A nanobody against fast-type myosin-binding protein C

A methionine on a β-strand, with a second methionine and an isoleucine nearby, gives this site on human fast-type myosin-binding protein C a hydrophobic patch among polar residues and glycine-containing loops. The structures described here were computed, and every outcome is a prediction drawn from a modelled interface, with nothing measured.

Target sequence: GSSGSSGPVLIVTPLEDQQVFVGDRVEMAVEVSEEGAQVMWMKNGVELTREDSFKARYRFKKDGKRHILIFSDVVQEDRGRYQVITNGGQCEAELIVEEKQ

Starting nanobody: QVQLQESGGGLVQAGGSLRLSCAASGSLSSLRIDGWYRQAPGKEREFVATIASSGSTLYADSVKGRFTISRDNAKNTVYLQMNSLKPEDTAVYYCAVFDFDPRSSALIYSYWGQGTQVTVSS

Predicted complex (target, then binder):
């Protein structure tokens, strides 16, 4: 409704650092304090959008209060520092991607 | 409409301190996040620090204990106090504001300043 900004949306369960191998499926998840909240995802200070003209390497999923960034087949270029930002909170985590031997 | 003006950058010796300021003009909601990001030559931009409307702060591991973010709501200004500076802190520092549209909870607007150079000599 027109008064949907009742208060800050807080991070309840933050992102966690992950160390994975090239080719792995990766899910980066955060839980926030309110259903239907909008979050902003960033990688290395650059916003990740749901619509990606570069044929996105990731997908977004919302499940109630959970917001999930999904890589089906992670590559070295996906490594970096990811941040989730709400109107009342933020968190960040590092995705480390290794080559298999 | 919303403009961010960074100031306070410069040249400083290792071990020294600088205080960056970011003044915001225009209409911003009270439910927003202010932040600092930096980019060194040849490197990707990286998160430095953010401060939420609640006053909650978050810092990159590389700056924890040395940098402090704060906000003066009366002046609509965000600060980054940088202590114990290292040559590795040399970068262009960008101010950012992530503003929540009070008319729609689905929209977050991002605003970025033009950057201020910080150079830390050894």
């Amino acid at each position: 409704g027109s008064s949907g900004s009742s208060g800050p949306v807080l991070i309840v369960t933050p992102l966690e650092d992950q160390q994975v191998f090239v080719g792995d499926r990766v899910e980066m998840a955060v839980e926030v304090s309110e259903e239907g909240a909008q979050v902003m995802w960033m990688k290395n200070g650059v916003e990740l959008t749901r619509e990606d003209s570069f044929k996105a390497r990731y997908r977004f999923k919302k499940d109630g209060k959970r917001h999930i960034l999904i890589f089906s087949d992670v590559v070295q270029e996906d490594r970096g520092r990811y941040q989730v930002i709400t109107n009342g909170g933020q968190c960040e985590a590092e995705l480390i991607v290794e080559e298999k031997q | 409409q919303v403009q961010l003006q960074e100031s306070g950058g410069g040249l400083v010796q290792a071990g020294g301190s600088l205080r960056l300021s970011c003044a915001a003009s225009g209409s911003l909601s009270s439910l927003r996040i202010d932040g600092w990001y930096r980019q060194a030559p040849g490197k990707e931009r990286e998160f430095v620090a953010t401060i939420a409307s609640s006053g909650s702060t978050l810092y990159a591991d590389s700056v924890k204990g040395r940098f402090t973010i704060s906000r003066d709501n009366a002046k609509n200004t965000v600060y980054l106090q940088m202590n114990s500076l290292k040559p590795e802190d040399t970068a262009v520092y960008y101010c950012a504001v992530f503003d929540f549209d009070p008319r729609s909870s689905a929209l977050i607007y991002s605003y970025w300043g033009q950057g201020t150079q910080v150079t830390v000599s050894s």

Residues are numbered sequentially along each chain, not by an antibody scheme. At the start, the binder's Phe98, Tyr37 and Trp112 gathered around the target's Met42, while its CDR1 reached Asn87 and its CDR2 reached Gln90. Each step altered the baseline, the best design up to that point.

The first step was F98M, in CDR3, where the binder's phenylalanine lay across the target's Met40, Met42 and Ile85. The modelled interaction got weaker. The variant could not be placed reliably, perhaps because a flexible chain covers that patch less well than a flat ring.

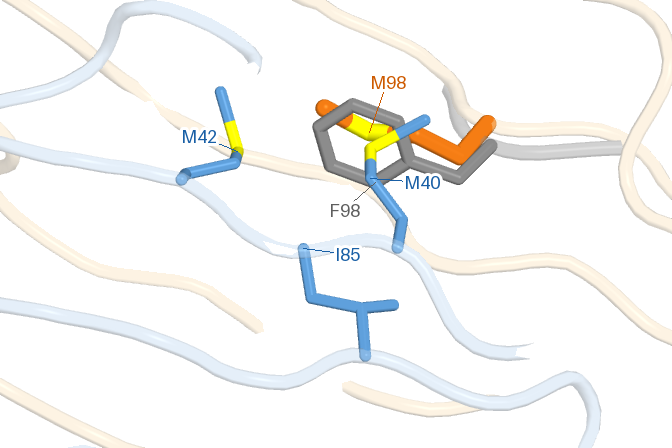
F98M beside the target's Met40, Met42 and Ile85, with the old side chain gray, the new one orange and target residues blue. Here and below, any dashes link polar atoms that lie close in one sampled model; the description keeps to bonds found in a majority of the models.

Next came F100L with P102A, both in CDR3. Phe100 had rested on the target's Asn87, and Pro102 had grazed its Ser5. This variant was expected to be a weaker binder. Its position was uncertain, and either the lost ring or a loosened loop could be responsible.

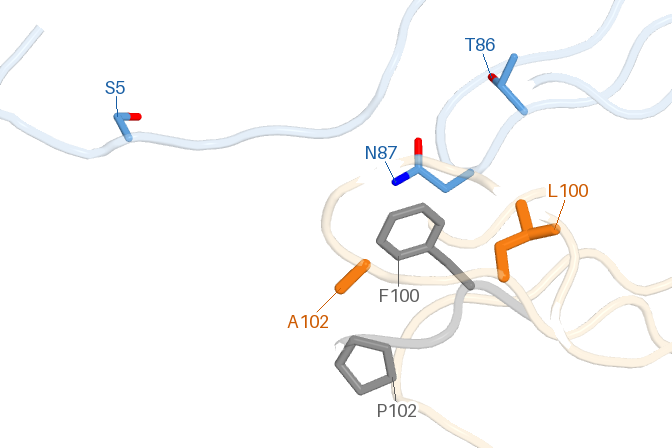
F100L and P102A near the target's Ser5, Thr86 and Asn87.

I33D replaced a CDR1 isoleucine that touched the target's Ile85. The predicted interaction weakened. No dependable pose emerged, plausibly because a carboxylate is costly to bury against a hydrocarbon side chain.

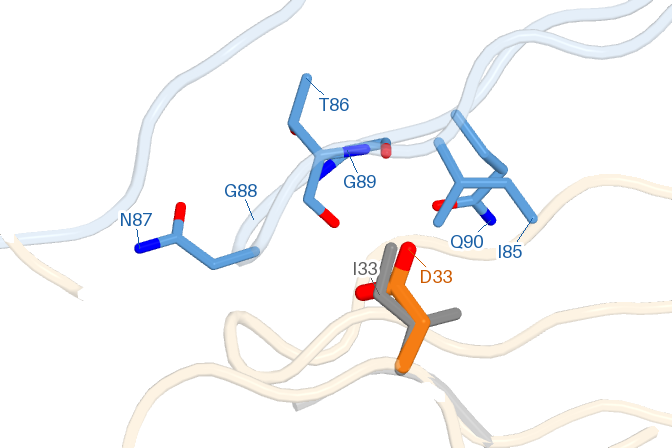
I33D laid onto the earlier pose, beside the target's Ile85 to Gln90.

F98M was then paired with F100R, removing the rings on the target's methionine patch and Asn87. Again a weaker binder was expected. The model settled on no clear arrangement, and since F98M had done that alone, little can be said about the arginine.

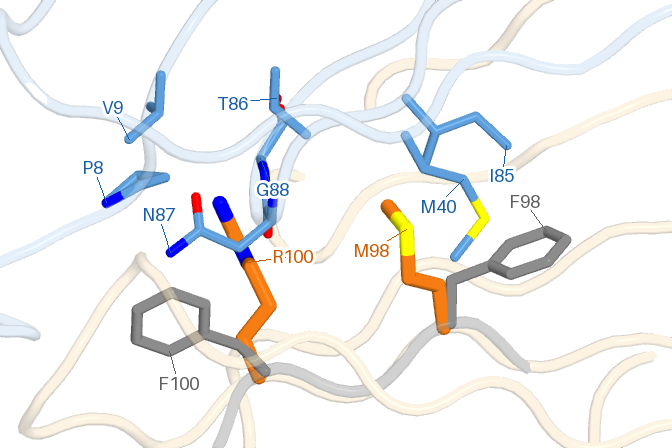
F98M and F100R laid onto the earlier pose, near the target's Met40, Ile85 and Asn87.

The following step combined L58S in CDR2 with A106R in CDR3. Leu58 had leaned on the target's Gln90 and Cys91, while Ala106 only brushed Gln38. The modelled interaction became much stronger, and both changes entered the baseline. Ser58 hydrogen-bonded to Gln90 and Arg106 lay against Gln38, although the binder's Thr50 and Glu44 gave up hydrogen bonds. Polar side chains probably suit these glutamines, but the credit cannot be divided.

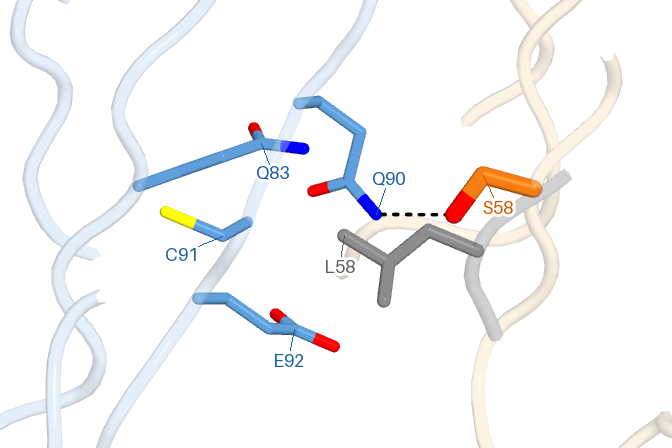
L58S beside the target's Gln83, Gln90, Cys91 and Glu92.

T50G and F100L followed, at binder residues that met the target's Gln90 and its Thr86 and Asn87, respectively. The result was expected to be a much weaker binder. It had no well-defined pose. Both changes remove packing surface, and either might explain the loss.

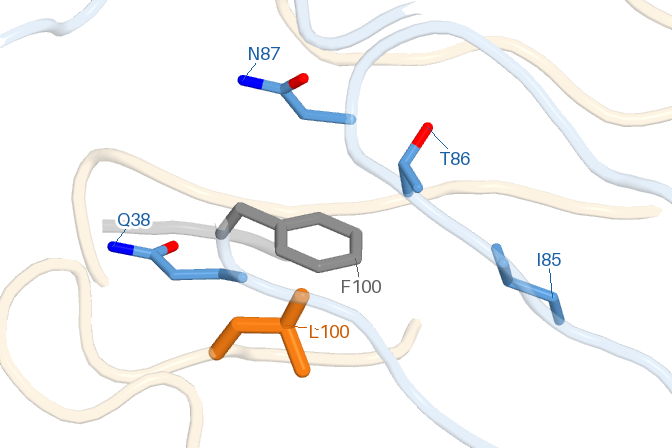
F100L near the target's Gln38, Ile85, Thr86 and Asn87.

F98L was tried with S105G, changing the ring on the methionine patch and a CDR3 serine that lightly touched the target's Val9, Ala37, Gln38 and Asn87. The modelled interaction weakened sharply. The binder's placement became unreliable, with poorer coverage of the patch and a more flexible loop both possible causes.

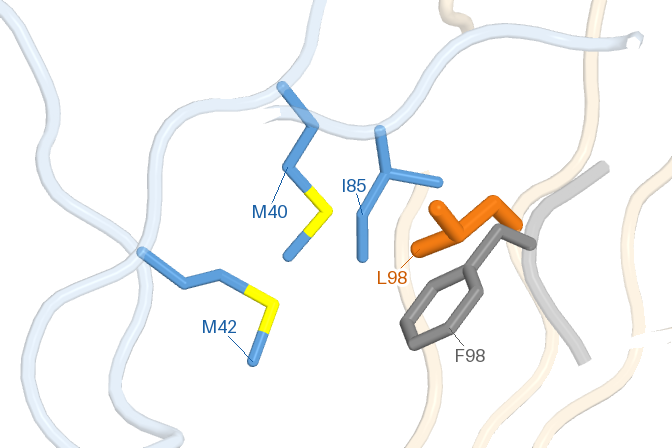
F98L beside the target's Met40, Met42 and Ile85.

F98W put a larger ring where phenylalanine met the target's Met40, Met42 and Ile85. A much weaker binder was predicted. Tryptophan kept those partners and added a hydrogen bond to the target's Glu47, but the pose shifted. The extra bulk probably disturbed the fit of the rest of the interface.

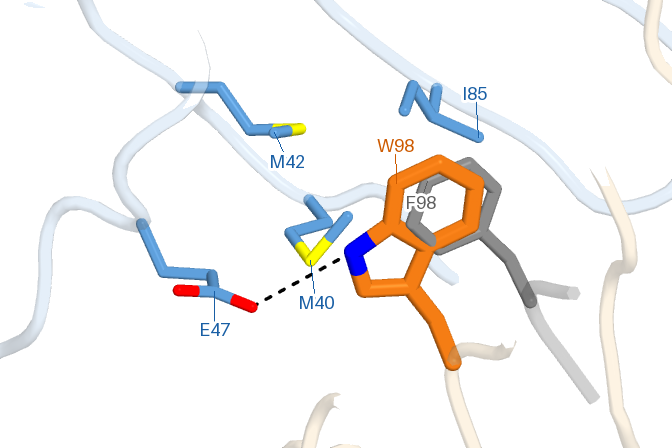
F98W with the target's Met40, Met42, Glu47 and Ile85.

In CDR2, S53T came with S58H. Ser53 had skimmed the target's Asn87, and Ser58 was hydrogen-bonded to its Gln90. The modelled interaction got far weaker. Thr53 made no lasting contact, yet His58 kept both the packing and the hydrogen bond with Gln90, so the contacts do not explain so large a loss.

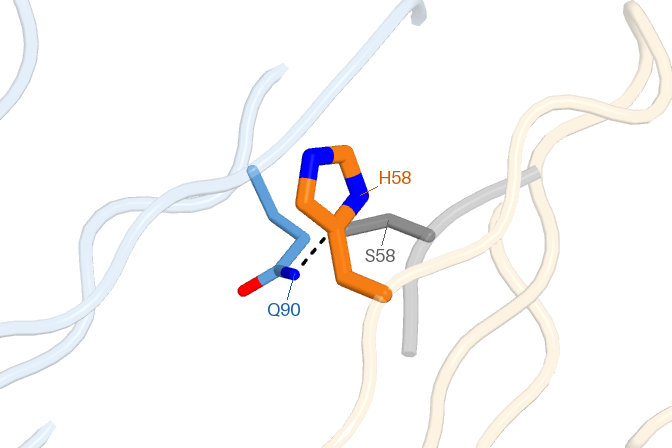
S58H beside the target's Gln90.

I33F changed a binder residue that now sat against the target's Gly89. This was expected to bind much more weakly. The ring spread over the target's Ile85 and Asn87 through Gln90, but wider contact need not mean better fit, and it may have crowded that turn.

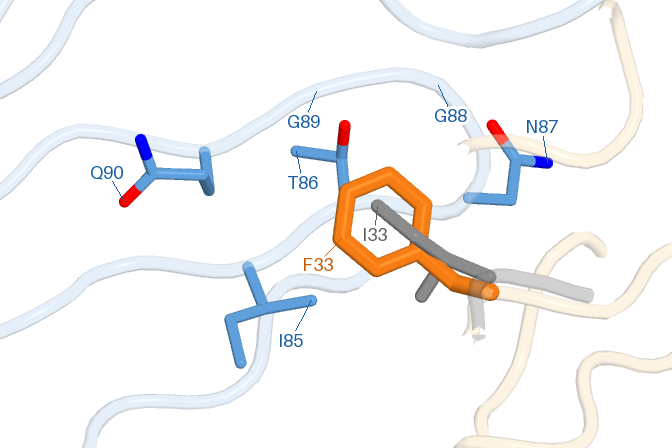
I33F beside the target's Ile85 to Gln90.

F98L was then made by itself, at the ring covering the target's Met40, Met42 and Ile85. The predicted interaction fell steeply. No convincing pose remained, so leucine could do the damage without S105G. With methionine and tryptophan also faring worse, the patch seems to select for shape as well as hydrophobicity.

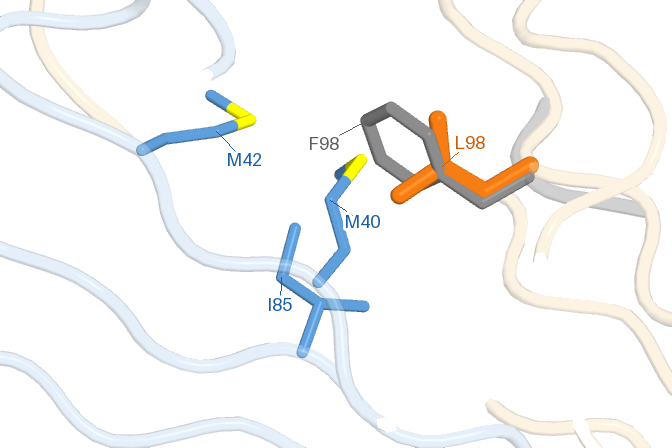
F98L laid onto the earlier pose, beside the target's Met40, Met42 and Ile85.

S58Y and R106Q altered the binder's hydrogen-bonding partner for the target's Gln90 and the arginine lying on its Gln38. The pair was expected to make a much weaker binder. Tyr58 touched Gly89 and Gln90 without the hydrogen bond, and Gln106 still reached Gln38. Added bulk at one position or lost charge at the other could be the cause.

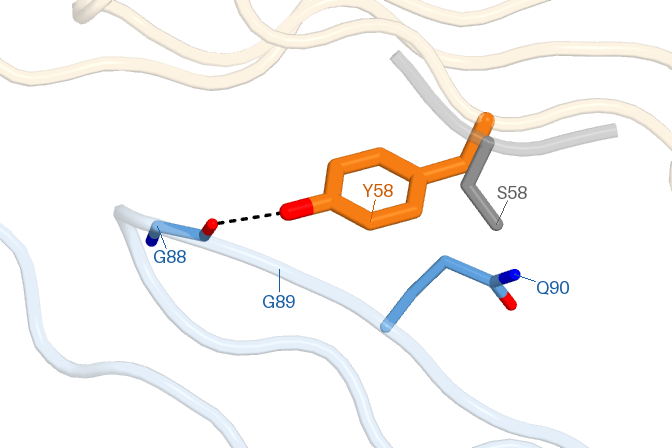
S58Y beside the target's Gly88, Gly89 and Gln90.

Y109K changed a CDR3 tyrosine that had no persistent contact with the target. The modelled interaction got stronger, and the change was kept. Lysine made no persistent contact either, though the binder's Ile33 moved from the target's Gly89 to Asn87 and Gly88. The contacts give no direct explanation; loop shape or added positive charge might matter.

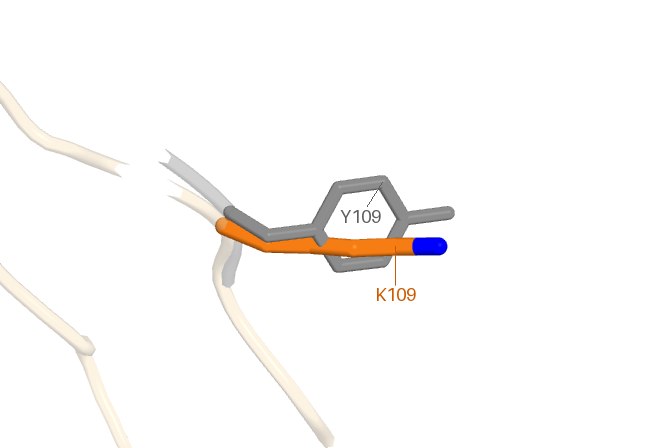
Y109K, with no target residue close enough to be drawn.

D101Y replaced a CDR3 aspartate that likewise lacked a steady partner on the target. The variant was expected to be a stronger binder and became the baseline. The backbones of Tyr101 and Pro102 now hydrogen-bonded to the target's Asn87, and the binder's Ser104 paired backbone to backbone with Gln38. Because these bonds came from the binder's main chain, the gain probably reflects a better-seated loop.

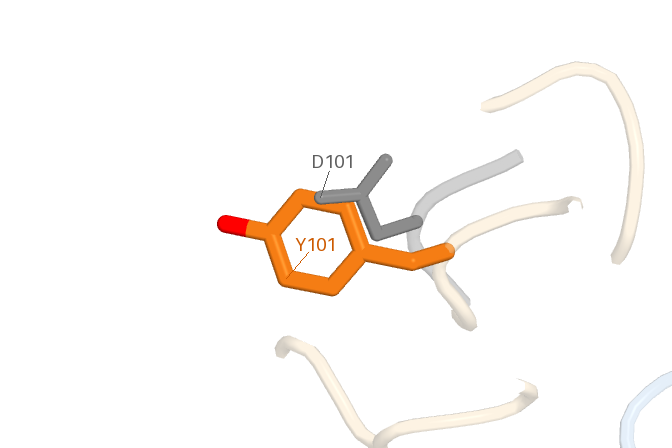
D101Y, with no target residue near enough to be shown.

I33Y was combined with S105T. Ile33 lay on the target's Ile85, Asn87 and Gly88, while Ser105 by now touched Val9 and hydrogen-bonded to the backbones of Gln38 and Asn87. The modelled interaction became far weaker. Tyr33 stayed on the turn, but Thr105 lost steady contact and Tyr101 lost its bond to Asn87. The earlier I33F result makes the ring a suspect, though threonine may have contributed.

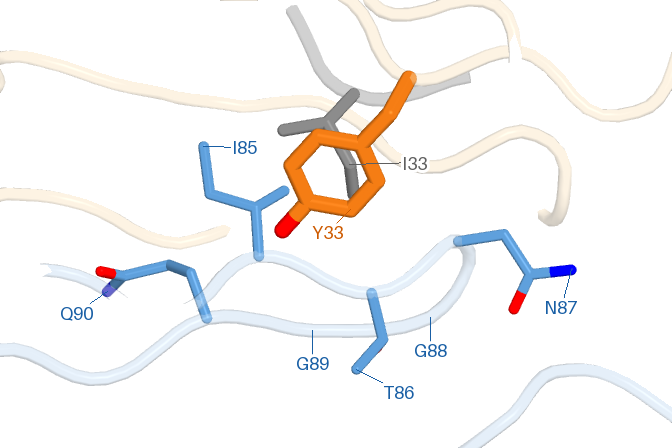
I33Y beside the target's Ile85 to Gln90.

I33L swapped the isoleucine on the target's Ile85, Asn87 and Gly88 for its isomer. The predicted interaction was essentially unchanged, and the baseline stood. Leucine touched Gly89 instead, with contacts traded elsewhere, suggesting that a medium aliphatic side chain matters more here than its exact partners.

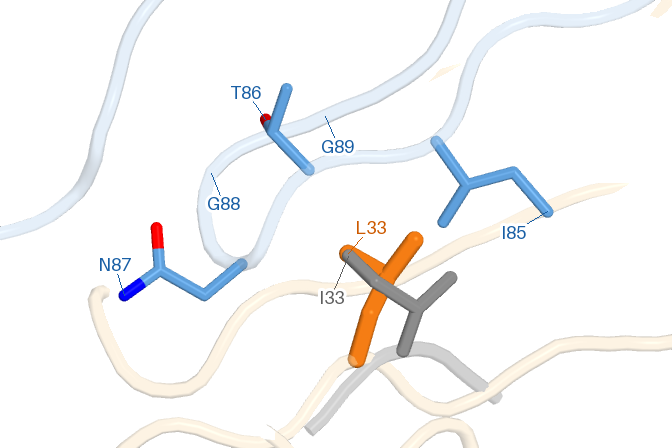
I33L beside the target's Ile85 to Gly89.

S105Q lengthened the binder's serine that touched the target's Val9 and bonded to the backbones of Gln38 and Asn87. It was expected to bind about as well as the baseline, and was not kept. Glutamine found no steady partner, while the binder's Phe100 gained contact with Gln38. The serine's hydrogen bonds were apparently dispensable or compensated.

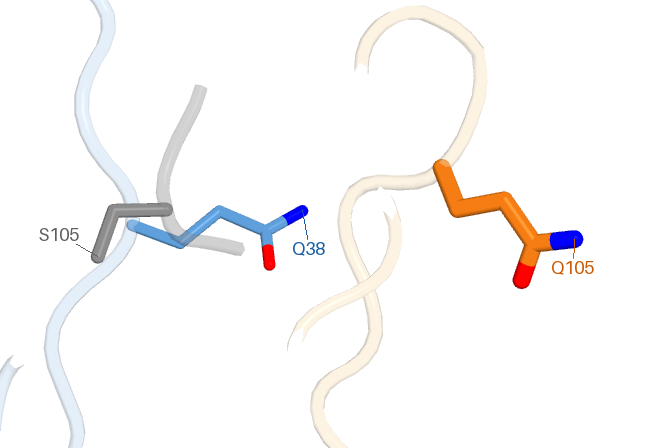
S105Q near the target's Gln38, with the old binder laid onto the new pose.

S58P was then joined to S105Q, changing the serine against the target's Gln90 and the one by its Val9, Gln38 and Asn87. The modelled interaction got much weaker. Pro58 still touched Gln90, and Gln105 reached Val9 and the backbone of Gly7, but the binder's Thr50 left Gln90 and Tyr101 lost its bond to Asn87. As S105Q alone was neutral, proline is the likelier cause, perhaps by distorting the backbone at the end of CDR2.

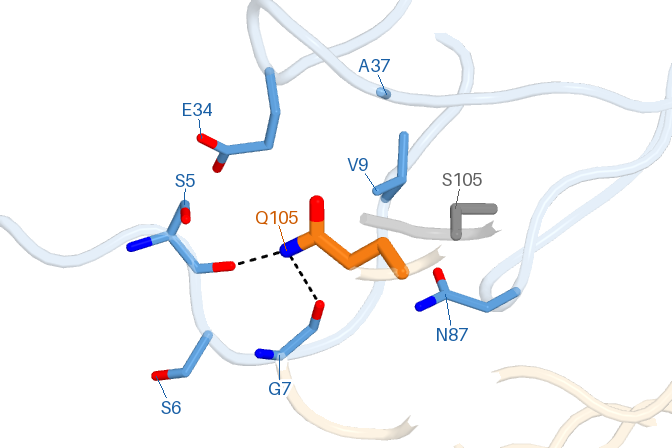
S105Q among the target's Ser5, Ser6, Gly7, Val9, Glu34, Ala37 and Asn87.

The best design overall carried L58S, D101Y, A106R and Y109K. It was expected to be a much stronger binder than the starting nanobody, and its interface was modelled with confidence.

Final sequence: QVQLQESGGGLVQAGGSLRLSCAASGSLSSLRIDGWYRQAPGKEREFVATIASSGSTSYADSVKGRFTISRDNAKNTVYLQMNSLKPEDTAVYYCAVFDFYPRSSRLIKSYWGQGTQVTVSS

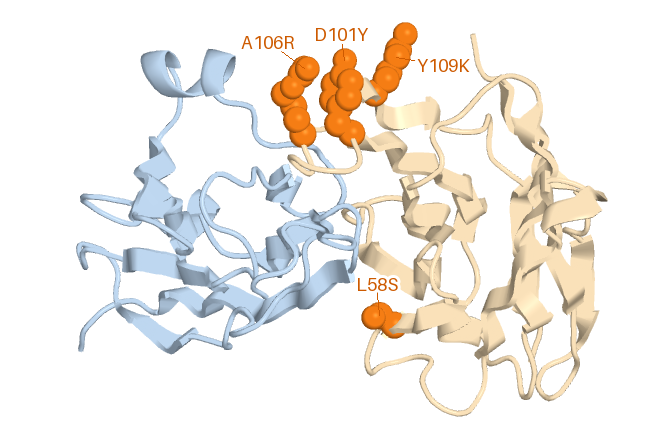
The final complex, with the target pale blue, the binder pale orange and side chains that differ from the start as orange spheres.

For this target, the predictions favor phenylalanine at binder position 98, covering the target's Met40, Met42 and Ile85 with Tyr37, Leu107 and Trp112 in support. They favor isoleucine or leucine at 33, by the target's Asn87 turn, and a CDR3 whose backbone bonds to Asn87 and Gln38, as seen with Tyr101. Lysine was preferred to tyrosine at 109, and 105 accepted serine or glutamine. On the evidence of paired changes only, they also favor keeping the binder's Phe100 on the target's Ile85 to Asn87, Thr50 and a small polar Ser58 at Gln90, and Arg106 at Gln38. They argue against methionine, leucine or tryptophan at 98, aspartate or an aromatic ring at 33, and, less certainly, proline or bulk at 58.